Sequence Changes in a Minibinder Against a DUF1858 Domain-Containing Protein

Target, a DUF1858 domain-containing protein from Stappiaceae: MVTILRGPVCAETILDGMMETYKETIPVFIRRKMRCIGCPIAHLHDVREACEEHHVPLEEFLSDVNRAILGARGKMP
Starting binder, a 70-residue minibinder: SNSPSSYLKKLLKLLKLIVEEAEDIEPEDLKWAGDQMIESAKEYTDDKEFIEELKKKMQEVIDEFEEKKS

The predicted pose of the binder on its target:
């Protein structure tokens, strides 16, 4: 019932691990032209930093990636 | 110091994940992603031989993607 910003991905989630664990997030990065999908230091950057660098609203991005994960996997957290 | 082996493997693994997960990706978007990886690698190292090897292996992945798309 609750509209949740909370999902498996949050602002502090490291980009490298997120894309390996939740591969459904990769199209979101490409669609928004976020350079970090090819960045060799993605293991050092989190979602907040990526959104700030690319001027993407953090809450919109979090909703996009968590929606992609939950939609693709059904009830997987 | 030198870490090209580990870094190269990480970049190639990520590029392969992109190909596997974005099956509807346009070839131009895949090329864009590969170009971003090359630009990031140039900021990481000045080793031109490493950069050329990376370009070569990325082109191999892109070519494989175009075959799968058909």
């Amino acid at each position: 019932m609750v509209t949740i910003l909370r999902g498996p991905v949050c602002a502090e989630t490291i980009l490298d691990g997120m894309m390996e664990t939740y591969k459904e997030t990769i199209p979101v990065f490409i669609r928004r032209k976020m350079r970090c999908i090819g960045c060799p230091i993605a293991h050092l950057h989190d979602v907040r930093e990526a959104c700030e660098e690319h001027h993407v609203p953090l809450e919109e991005f979090l909703s996009d990636v968590n929606r992609a994960i939950l939609g693709a996997r059904g009830k997987m957290p | 110091s030198n870490s090209p082996s580990s870094y190269l493997k990480k970049l190639l693994k990520l590029l392969k994940l992109i190909v596997e997960e974005a099956e509807d990706i346009e070839p131009e978007d895949l090329k864009w992603a590969g170009d971003q990886m090359i630009e990031s690698a140039k900021e990481y190292t000045d080793d031109k031989e490493f950069i050329e090897e990376l370009k070569k292996k990325m082109q191999e992945v892109i070519d494989e993607f175009e075959e799968k798309k058909s």

The site on the target combined a helical face (D16, E20, K23, I26, P27, I30, R31) with a loop (K33, M34, R35, I37, G38, C39, P40). It was greasy in the middle, around I26, I30 and I37, and ringed by charge. The binder's helix 1 supplied Y7, K13, L14, L17, I18 and E21. I25 lay in the loop that followed, and helix 2 added D29, W32 and Q36. All structures and outcomes described here were computed by models; none was measured in a laboratory.

Each trial changed the baseline, meaning the best design up to that point.

1. Trial 1 combined the mutations E21L and S40H. The pair was predicted to be advantageous, and both entered the baseline. On helix 1, E21 had lain against target K23; L21 kept that contact and added P27. On helix 2, S40 had made only slight contact with the loop, whereas H40 packed against R35, G38, C39 and P40 and its side chain hydrogen-bonded to the backbone of R35. The larger, polar ring probably filled space that serine left open, though the two changes were not separated.

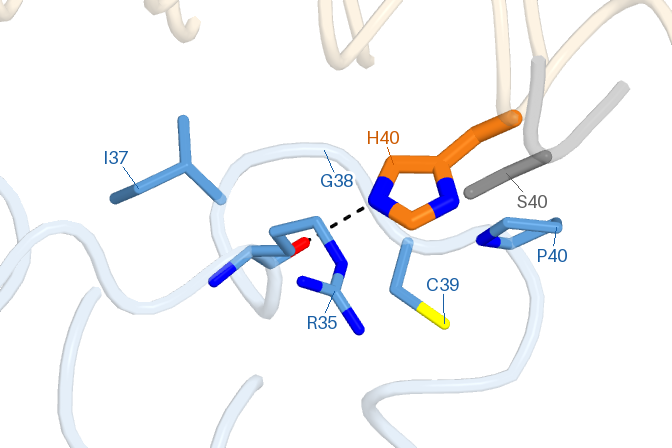
S40H on the binder, with the old side chain in gray, the new one in orange and target residues R35, I37, G38, C39 and P40 in blue. Only one of the repeated predictions is pictured each time, with dashes for its possible hydrogen bonds; a bond that most other predictions lack is treated as absent in the text.

2. Trial 2 introduced L14V and M37G. Together they were predicted to be severely damaging, and the baseline stood. L14, on helix 1, had packed against target I37; M37, on helix 2, had lightly touched I37 and G38. The model could not place the mutant reliably, so its new contacts are unknown. Both mutations removed greasy bulk near I37, and glycine also tends to loosen helices; either may have contributed.

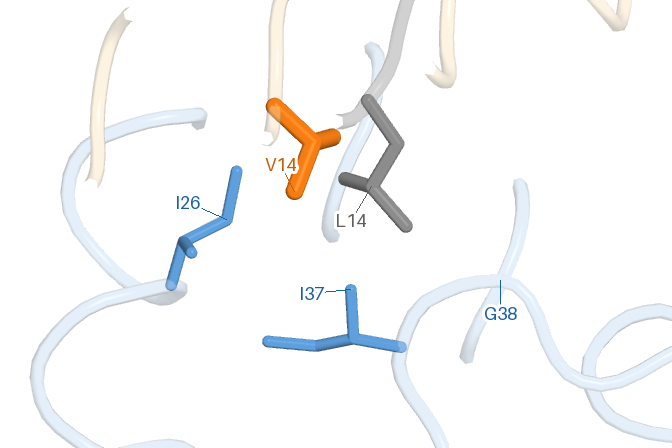
L14V on the binder, near target residues I26, I37 and G38.

3. Trial 3 tested L21K with H40F. Predicted binding was weaker, so L21 and H40 stayed. L21 had covered K23 and P27, and a lysine there would probably be repelled by K23. H40 had hydrogen-bonded to the backbone of R35, which phenylalanine's side chain cannot do. Without a dependable predicted complex, neither explanation could be checked.

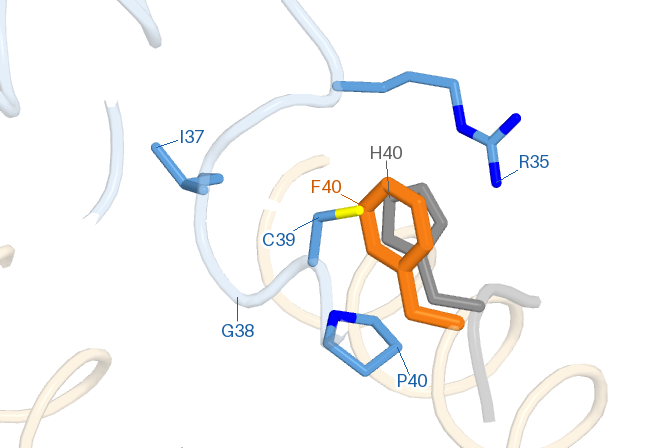
H40F on the binder, near target residues R35, I37, G38, C39 and P40.

4. Trial 4 paired L17F with M37A. The combination was predicted to be harmful and was not adopted. L17, on helix 1, had packed against K23 and I26, while M37 had only grazed I37 and G38. Phenylalanine may have been too bulky for position 17, but the mutant's placement was uncertain and alanine's share of the loss is unknown.

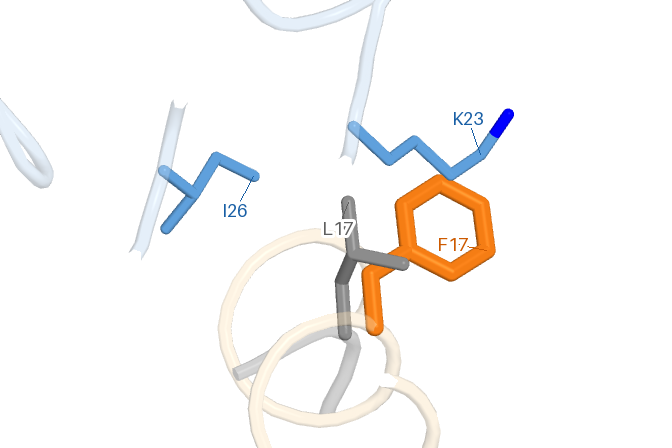
L17F on the binder, near target residues K23 and I26.

5. Trial 5 brought in L11T and Q36Y. It was predicted to destabilize the complex, leaving the baseline unchanged. L11 had rested on target G38 and Q36 on R35. Threonine offers less greasy surface than leucine, a possible cause of the loss. No trustworthy arrangement was predicted to show what Y36 did.

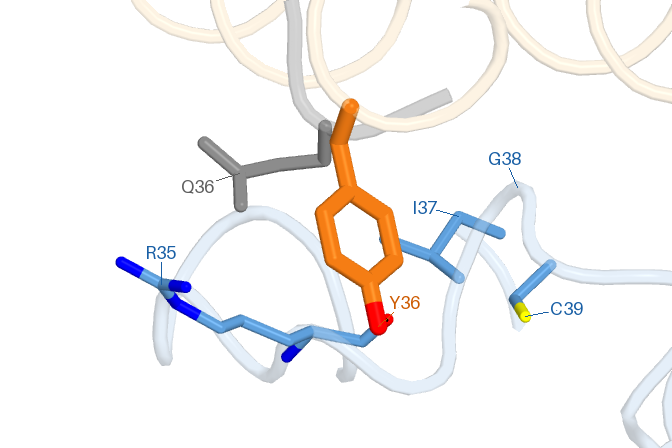
Q36Y on the binder, near target residues R35, I37, G38 and C39.

6. Trial 6 joined L11Q to Q36W. Predicted binding was again weaker, and neither mutation was kept. The same two contacts were at stake: L11 with G38, and Q36 with R35. Glutamine put a polar group where leucine had been, while tryptophan added much bulk at position 36. Either could plausibly have hurt, but the predicted complex was too uncertain to tell.

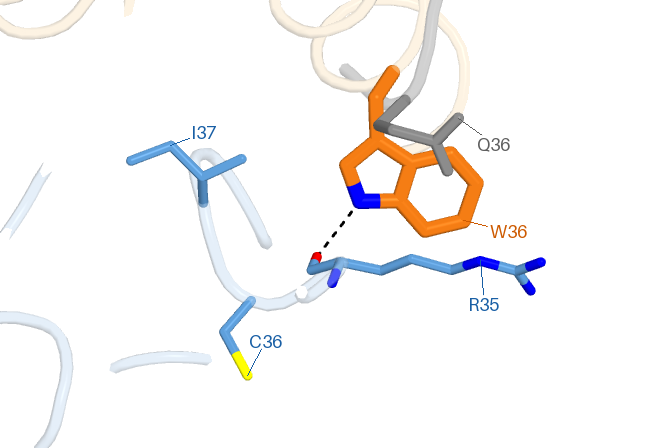
Q36W on the binder, near target residues R35, C36 and I37.

7. Trial 7 placed two aromatics on helix 2, Q36Y and M37W. They were predicted to be damaging, and the baseline held. Q36 had packed against R35, and M37 had made slight contact with I37 and G38. Two large rings side by side may have crowded the loop; the model gave no reliable view of the result.

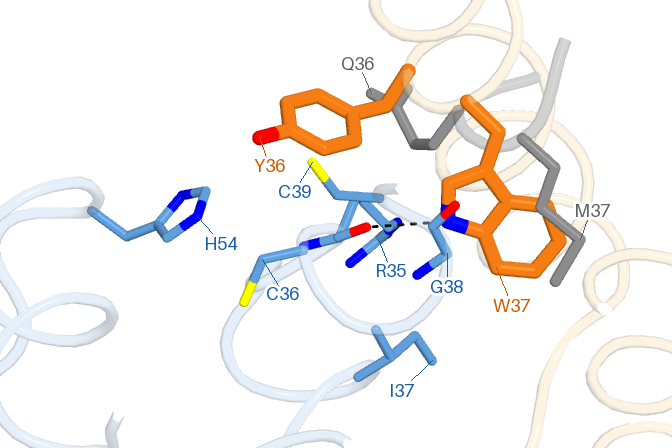
Q36Y and M37W on the binder, near target residues R35, C36, I37, G38, C39 and H54.

8. Trial 8 put methionine at two helix 1 positions, Y7M and I18M. The outcome was predicted to be harmful, so Y7 and I18 remained. Y7 had packed against P40 while its side chain hydrogen-bonded to the backbone of G38; I18 had packed against I26 and I30. Methionine is greasy but cannot replace tyrosine's hydroxyl, which may explain part of the loss. The effect of I18M could not be isolated.

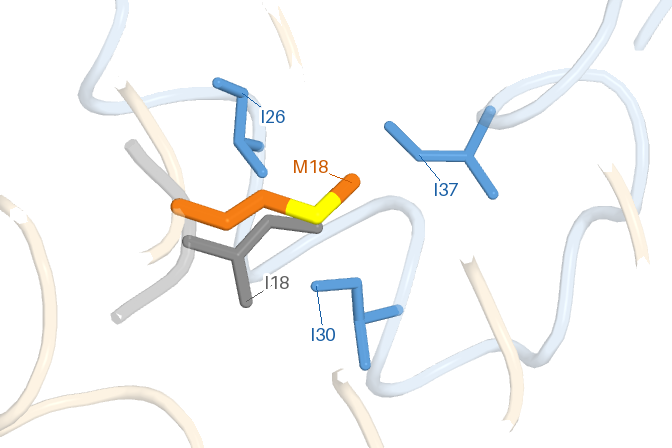
I18M on the binder, near target residues I26, I30 and I37.

9. Trial 9 changed two positions to asparagine, L17N and Q36N. The pair was predicted to stabilize the complex, and both mutations joined the baseline. N17 still packed against K23 and I26, despite being smaller and more polar than leucine. N36 gave up the packing on R35, but its side chain hydrogen-bonded to the backbone of I37. Elsewhere, binder E20 formed a salt bridge with target K23, while L11 lost its contact with G38. A compact amide probably suited this polar stretch of loop, though the share of each mutation is unknown.

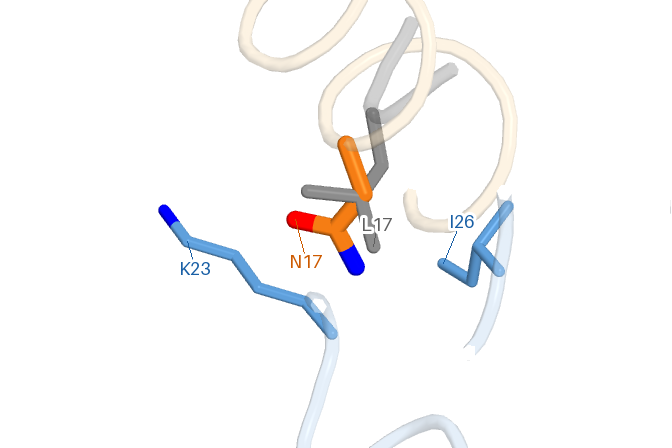
L17N on the binder, near target residues K23 and I26.

10. Trial 10 made the helix 1 mutations K13R and E23G. They were predicted to be tolerated, with essentially no change, and the baseline was retained. K13 had no steady target contact in this baseline model, whereas R13 formed a salt bridge with target E20. Position 23 touched nothing on the target before or after. The added salt bridge brought no visible gain, perhaps because it lay at an exposed edge.

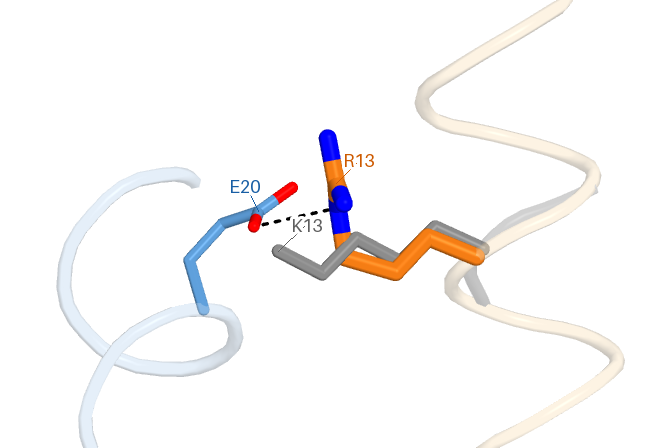
K13R on the binder, near target residue E20.

11. Trial 11 restored leucine at position 17, N17L, and added D29Q. Predicted binding was weaker, and N17 and D29 were kept. L17 held K23 but lost I26. On helix 2, D29 had packed against I30 and paired with K33; Q29 kept only the packing. Glutamine has no charge to offer K33, a likely contributor. The salt bridge between binder E20 and target K23 also disappeared.

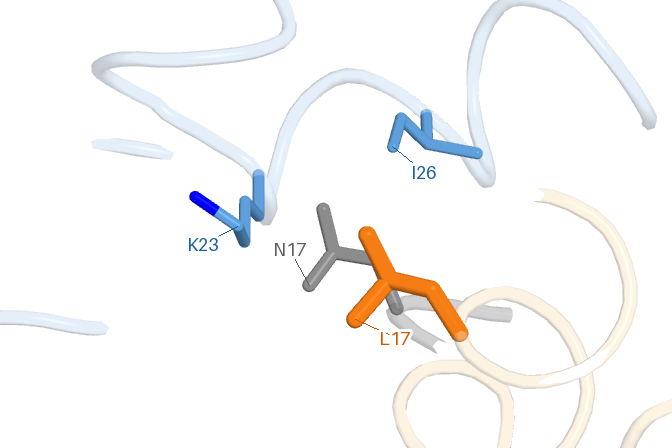
N17L on the binder, near target residues K23 and I26.

12. Trial 12 combined K10N and W32Q. The two were predicted to be damaging and were left out. K10 had formed a salt bridge with target D16, which N10 did not replace. On helix 2, W32 had spread across I30, K33, M34, R35 and I37, while Q32 reached only K33. Losing that broad aromatic surface probably mattered, as might the lost charge pair.

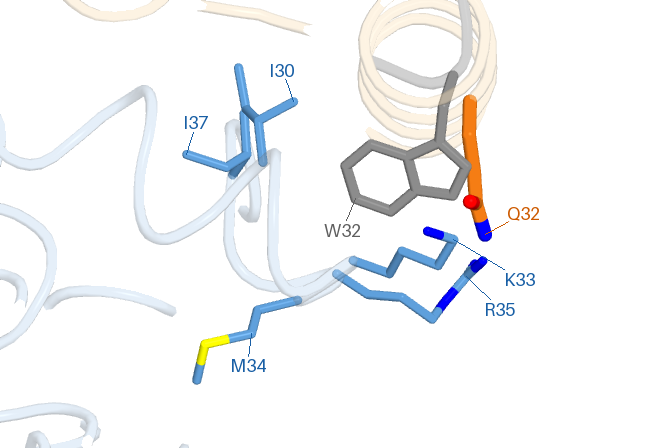
W32Q on the binder, near target residues I30, K33, M34, R35 and I37.

13. Trial 13 tried L11Q alongside Y44E. This was predicted to destabilize the complex, so the baseline stayed. Q11 packed against G38, which L11 had barely reached, and E44 still touched P40 as Y44 had. A salt bridge between binder E39 and target R35 was lost. Retaining a contact was evidently not enough; a charged group against nonpolar P40 may have been a poor exchange for an aromatic ring.

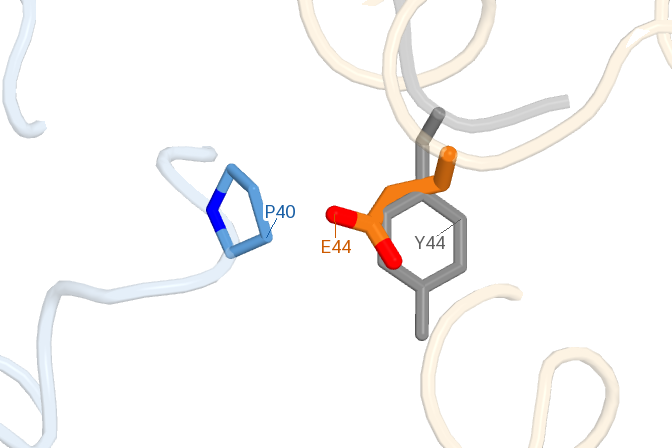
Y44E on the binder, near target residue P40.

14. Trial 14 made four mutations: I18R, E20D, L21E and D29E. Together they were predicted to be severely harmful, and none was carried forward. I18 had packed against I30, L21 against K23, I26 and P27, and binder E20 and D29 had paired with target K23 and K33. Charged side chains at positions 18 and 21 probably suited the greasy surface badly. The mutant complex was not confidently modelled, and no single change can be blamed.

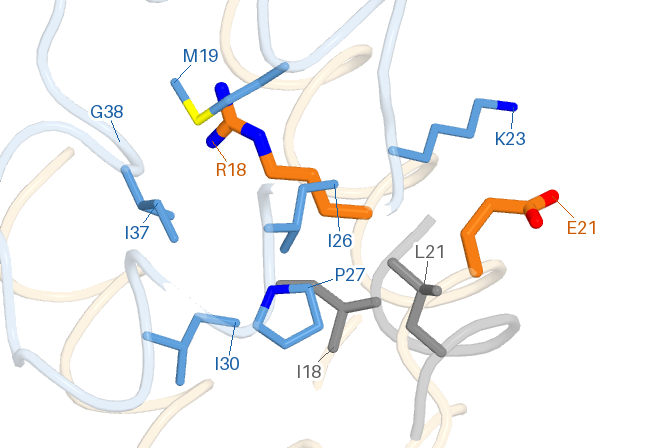
I18R and L21E on the binder, near target residues M19, K23, I26, P27, I30, I37 and G38.

15. Trial 15 also made four mutations: S6A, L30M, Y44F and E66K. Predicted binding was stronger, and all four entered the baseline. Only position 44 met the target, where F44 kept the packing on P40 without tyrosine's hydroxyl. Nearby, L11 regained G38, D24 packed against P27, and N36 added a hydrogen bond to the backbone of R35, while W32 lost I37. These shifts may have helped, but the gain cannot be assigned to any one mutation.

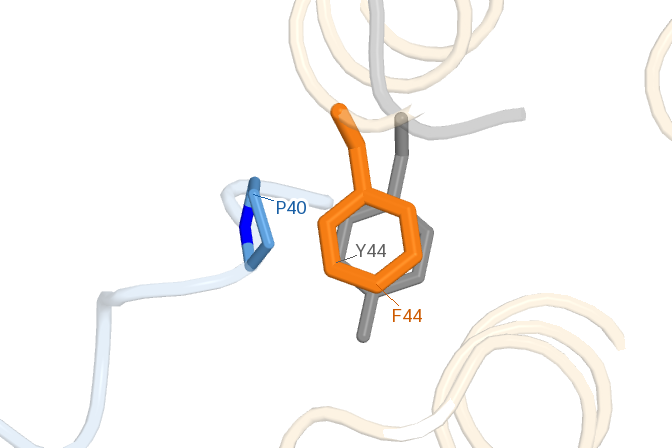
Y44F on the binder, near target residue P40.

16. Trial 16 introduced L15M and G34L. The pair was predicted to be helpful, and both were carried forward. Neither position, on helix 1 or helix 2, had a steady target contact before or after. The contacts therefore do not explain the gain; replacing glycine with leucine may have firmed up helix 2, since leucine favors helices.

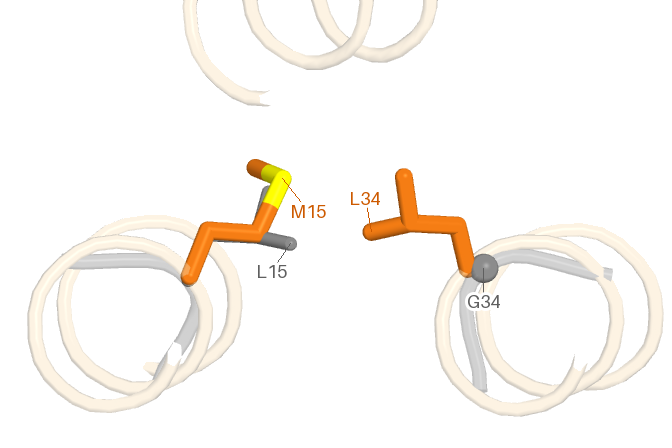
L15M and G34L on the binder, with no target residue close enough to be drawn.

17. Trial 17 carried the helix 1 mutations Y7D and E20D. They were predicted to be severely damaging, and the baseline was unchanged. D7 lost both the packing on P40 and the hydrogen bond to the backbone of G38. D20 lost the salt bridge with target K23, perhaps because aspartate is shorter than glutamate. Contacts by N17, L21 and D24 also thinned out. The two losses were not separated.

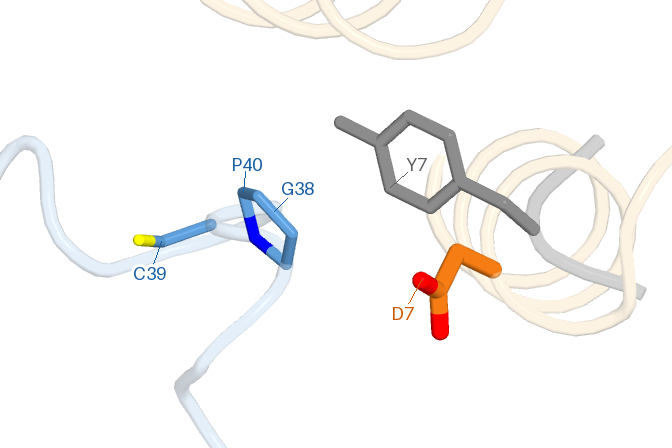
Y7D on the binder, near target residues G38, C39 and P40.

18. Trial 18 swapped like for like, with K13R and D24E. The result was predicted to be harmless, neither better nor worse, and the baseline stayed. R13 only brushed target E20, where K13 had formed a salt bridge, and E24 kept the packing on P27. Preserving the charge at both positions probably accounts for the small effect.

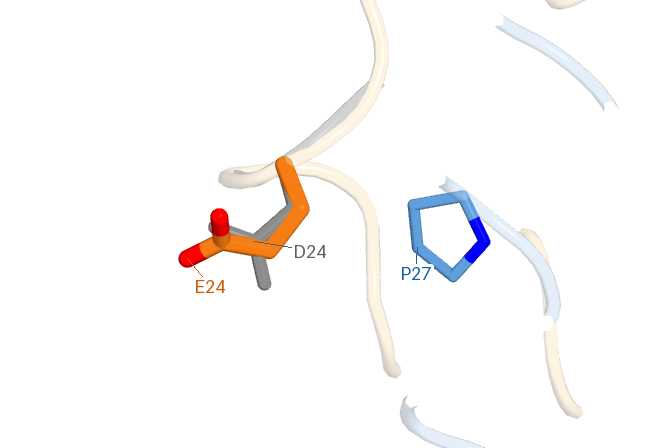
D24E on the binder, near target residue P27.

19. Trial 19 placed D29E and M37F on helix 2. Predicted binding was far weaker, and both were rejected. E29 packed against I30 and R31 but lost the salt bridge with K33, possibly because the longer side chain fitted less well. F37 gained packing on I37 and G38, yet that did not rescue the design.

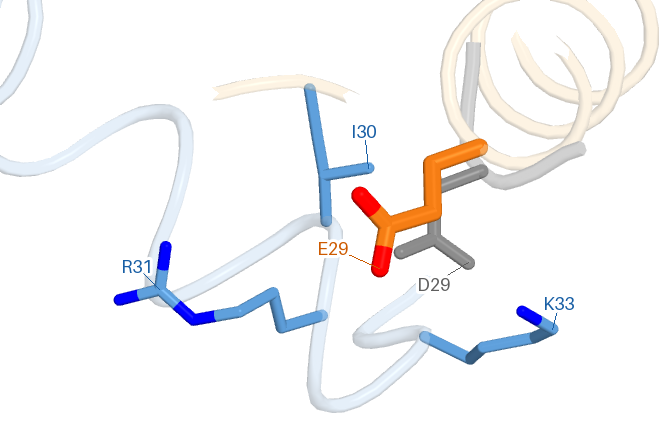
D29E on the binder, near target residues I30, R31 and K33.

The overall best was the design from trial 16, predicted to bind far more strongly than the start. It carried E21L, S40H, L17N, Q36N, S6A, L30M, Y44F, E66K, L15M and G34L.

Final binder: SNSPSAYLKKLLKLMKNIVELAEDIEPEDMKWALDNMIEHAKEFTDDKEFIEELKKKMQEVIDEFKEKKS

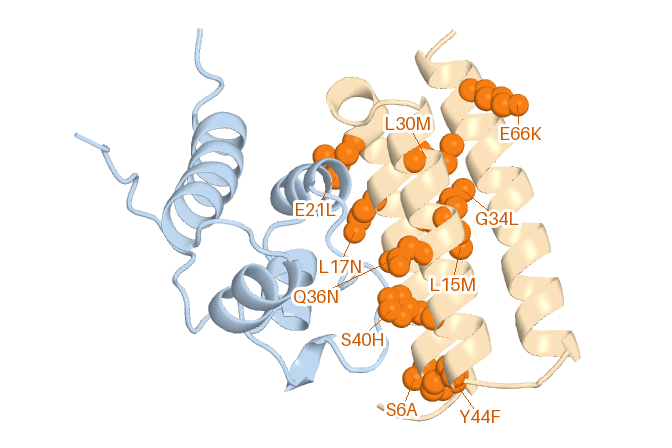
The whole final complex, with the target in pale blue, the binder in pale orange and the side chains that differ from the start as orange spheres.

What this target wants from a binder

The predictions favor a greasy core edged with matched charges. On helix 1, L14, I18 and L21 cover target I26, P27, I30 and I37; trials that trimmed L14 or put charge at 18 or 21 fared worse, always alongside other changes. Leucine at position 11, over G38, also appears preferable to threonine or glutamine.

Aromatic side chains are favored at positions 7, 32 and 44. Y7 both packs and hydrogen-bonds, W32 spans the loop, and either tyrosine or phenylalanine seems to serve against P40.

Small or medium polar groups suit the rest of the loop contact: N36 and H40 can reach its backbone, and tyrosine or tryptophan at 36 never accompanied a gain. N17 looks better than leucine or phenylalanine, though it was never tested alone.

Charge should oppose charge: K10 with D16, binder E20 with target K23, and D29 with K33. Length may matter too, since exchanging aspartate and glutamate at 20 or 29 accompanied large predicted losses. Position 13 accepts lysine or arginine.

What to avoid is charge on the greasy patch, lost aromatic surface and changes at M37, none of which helped in any combination. Finally, contacts are not everything: trial 16 improved the prediction without touching the target.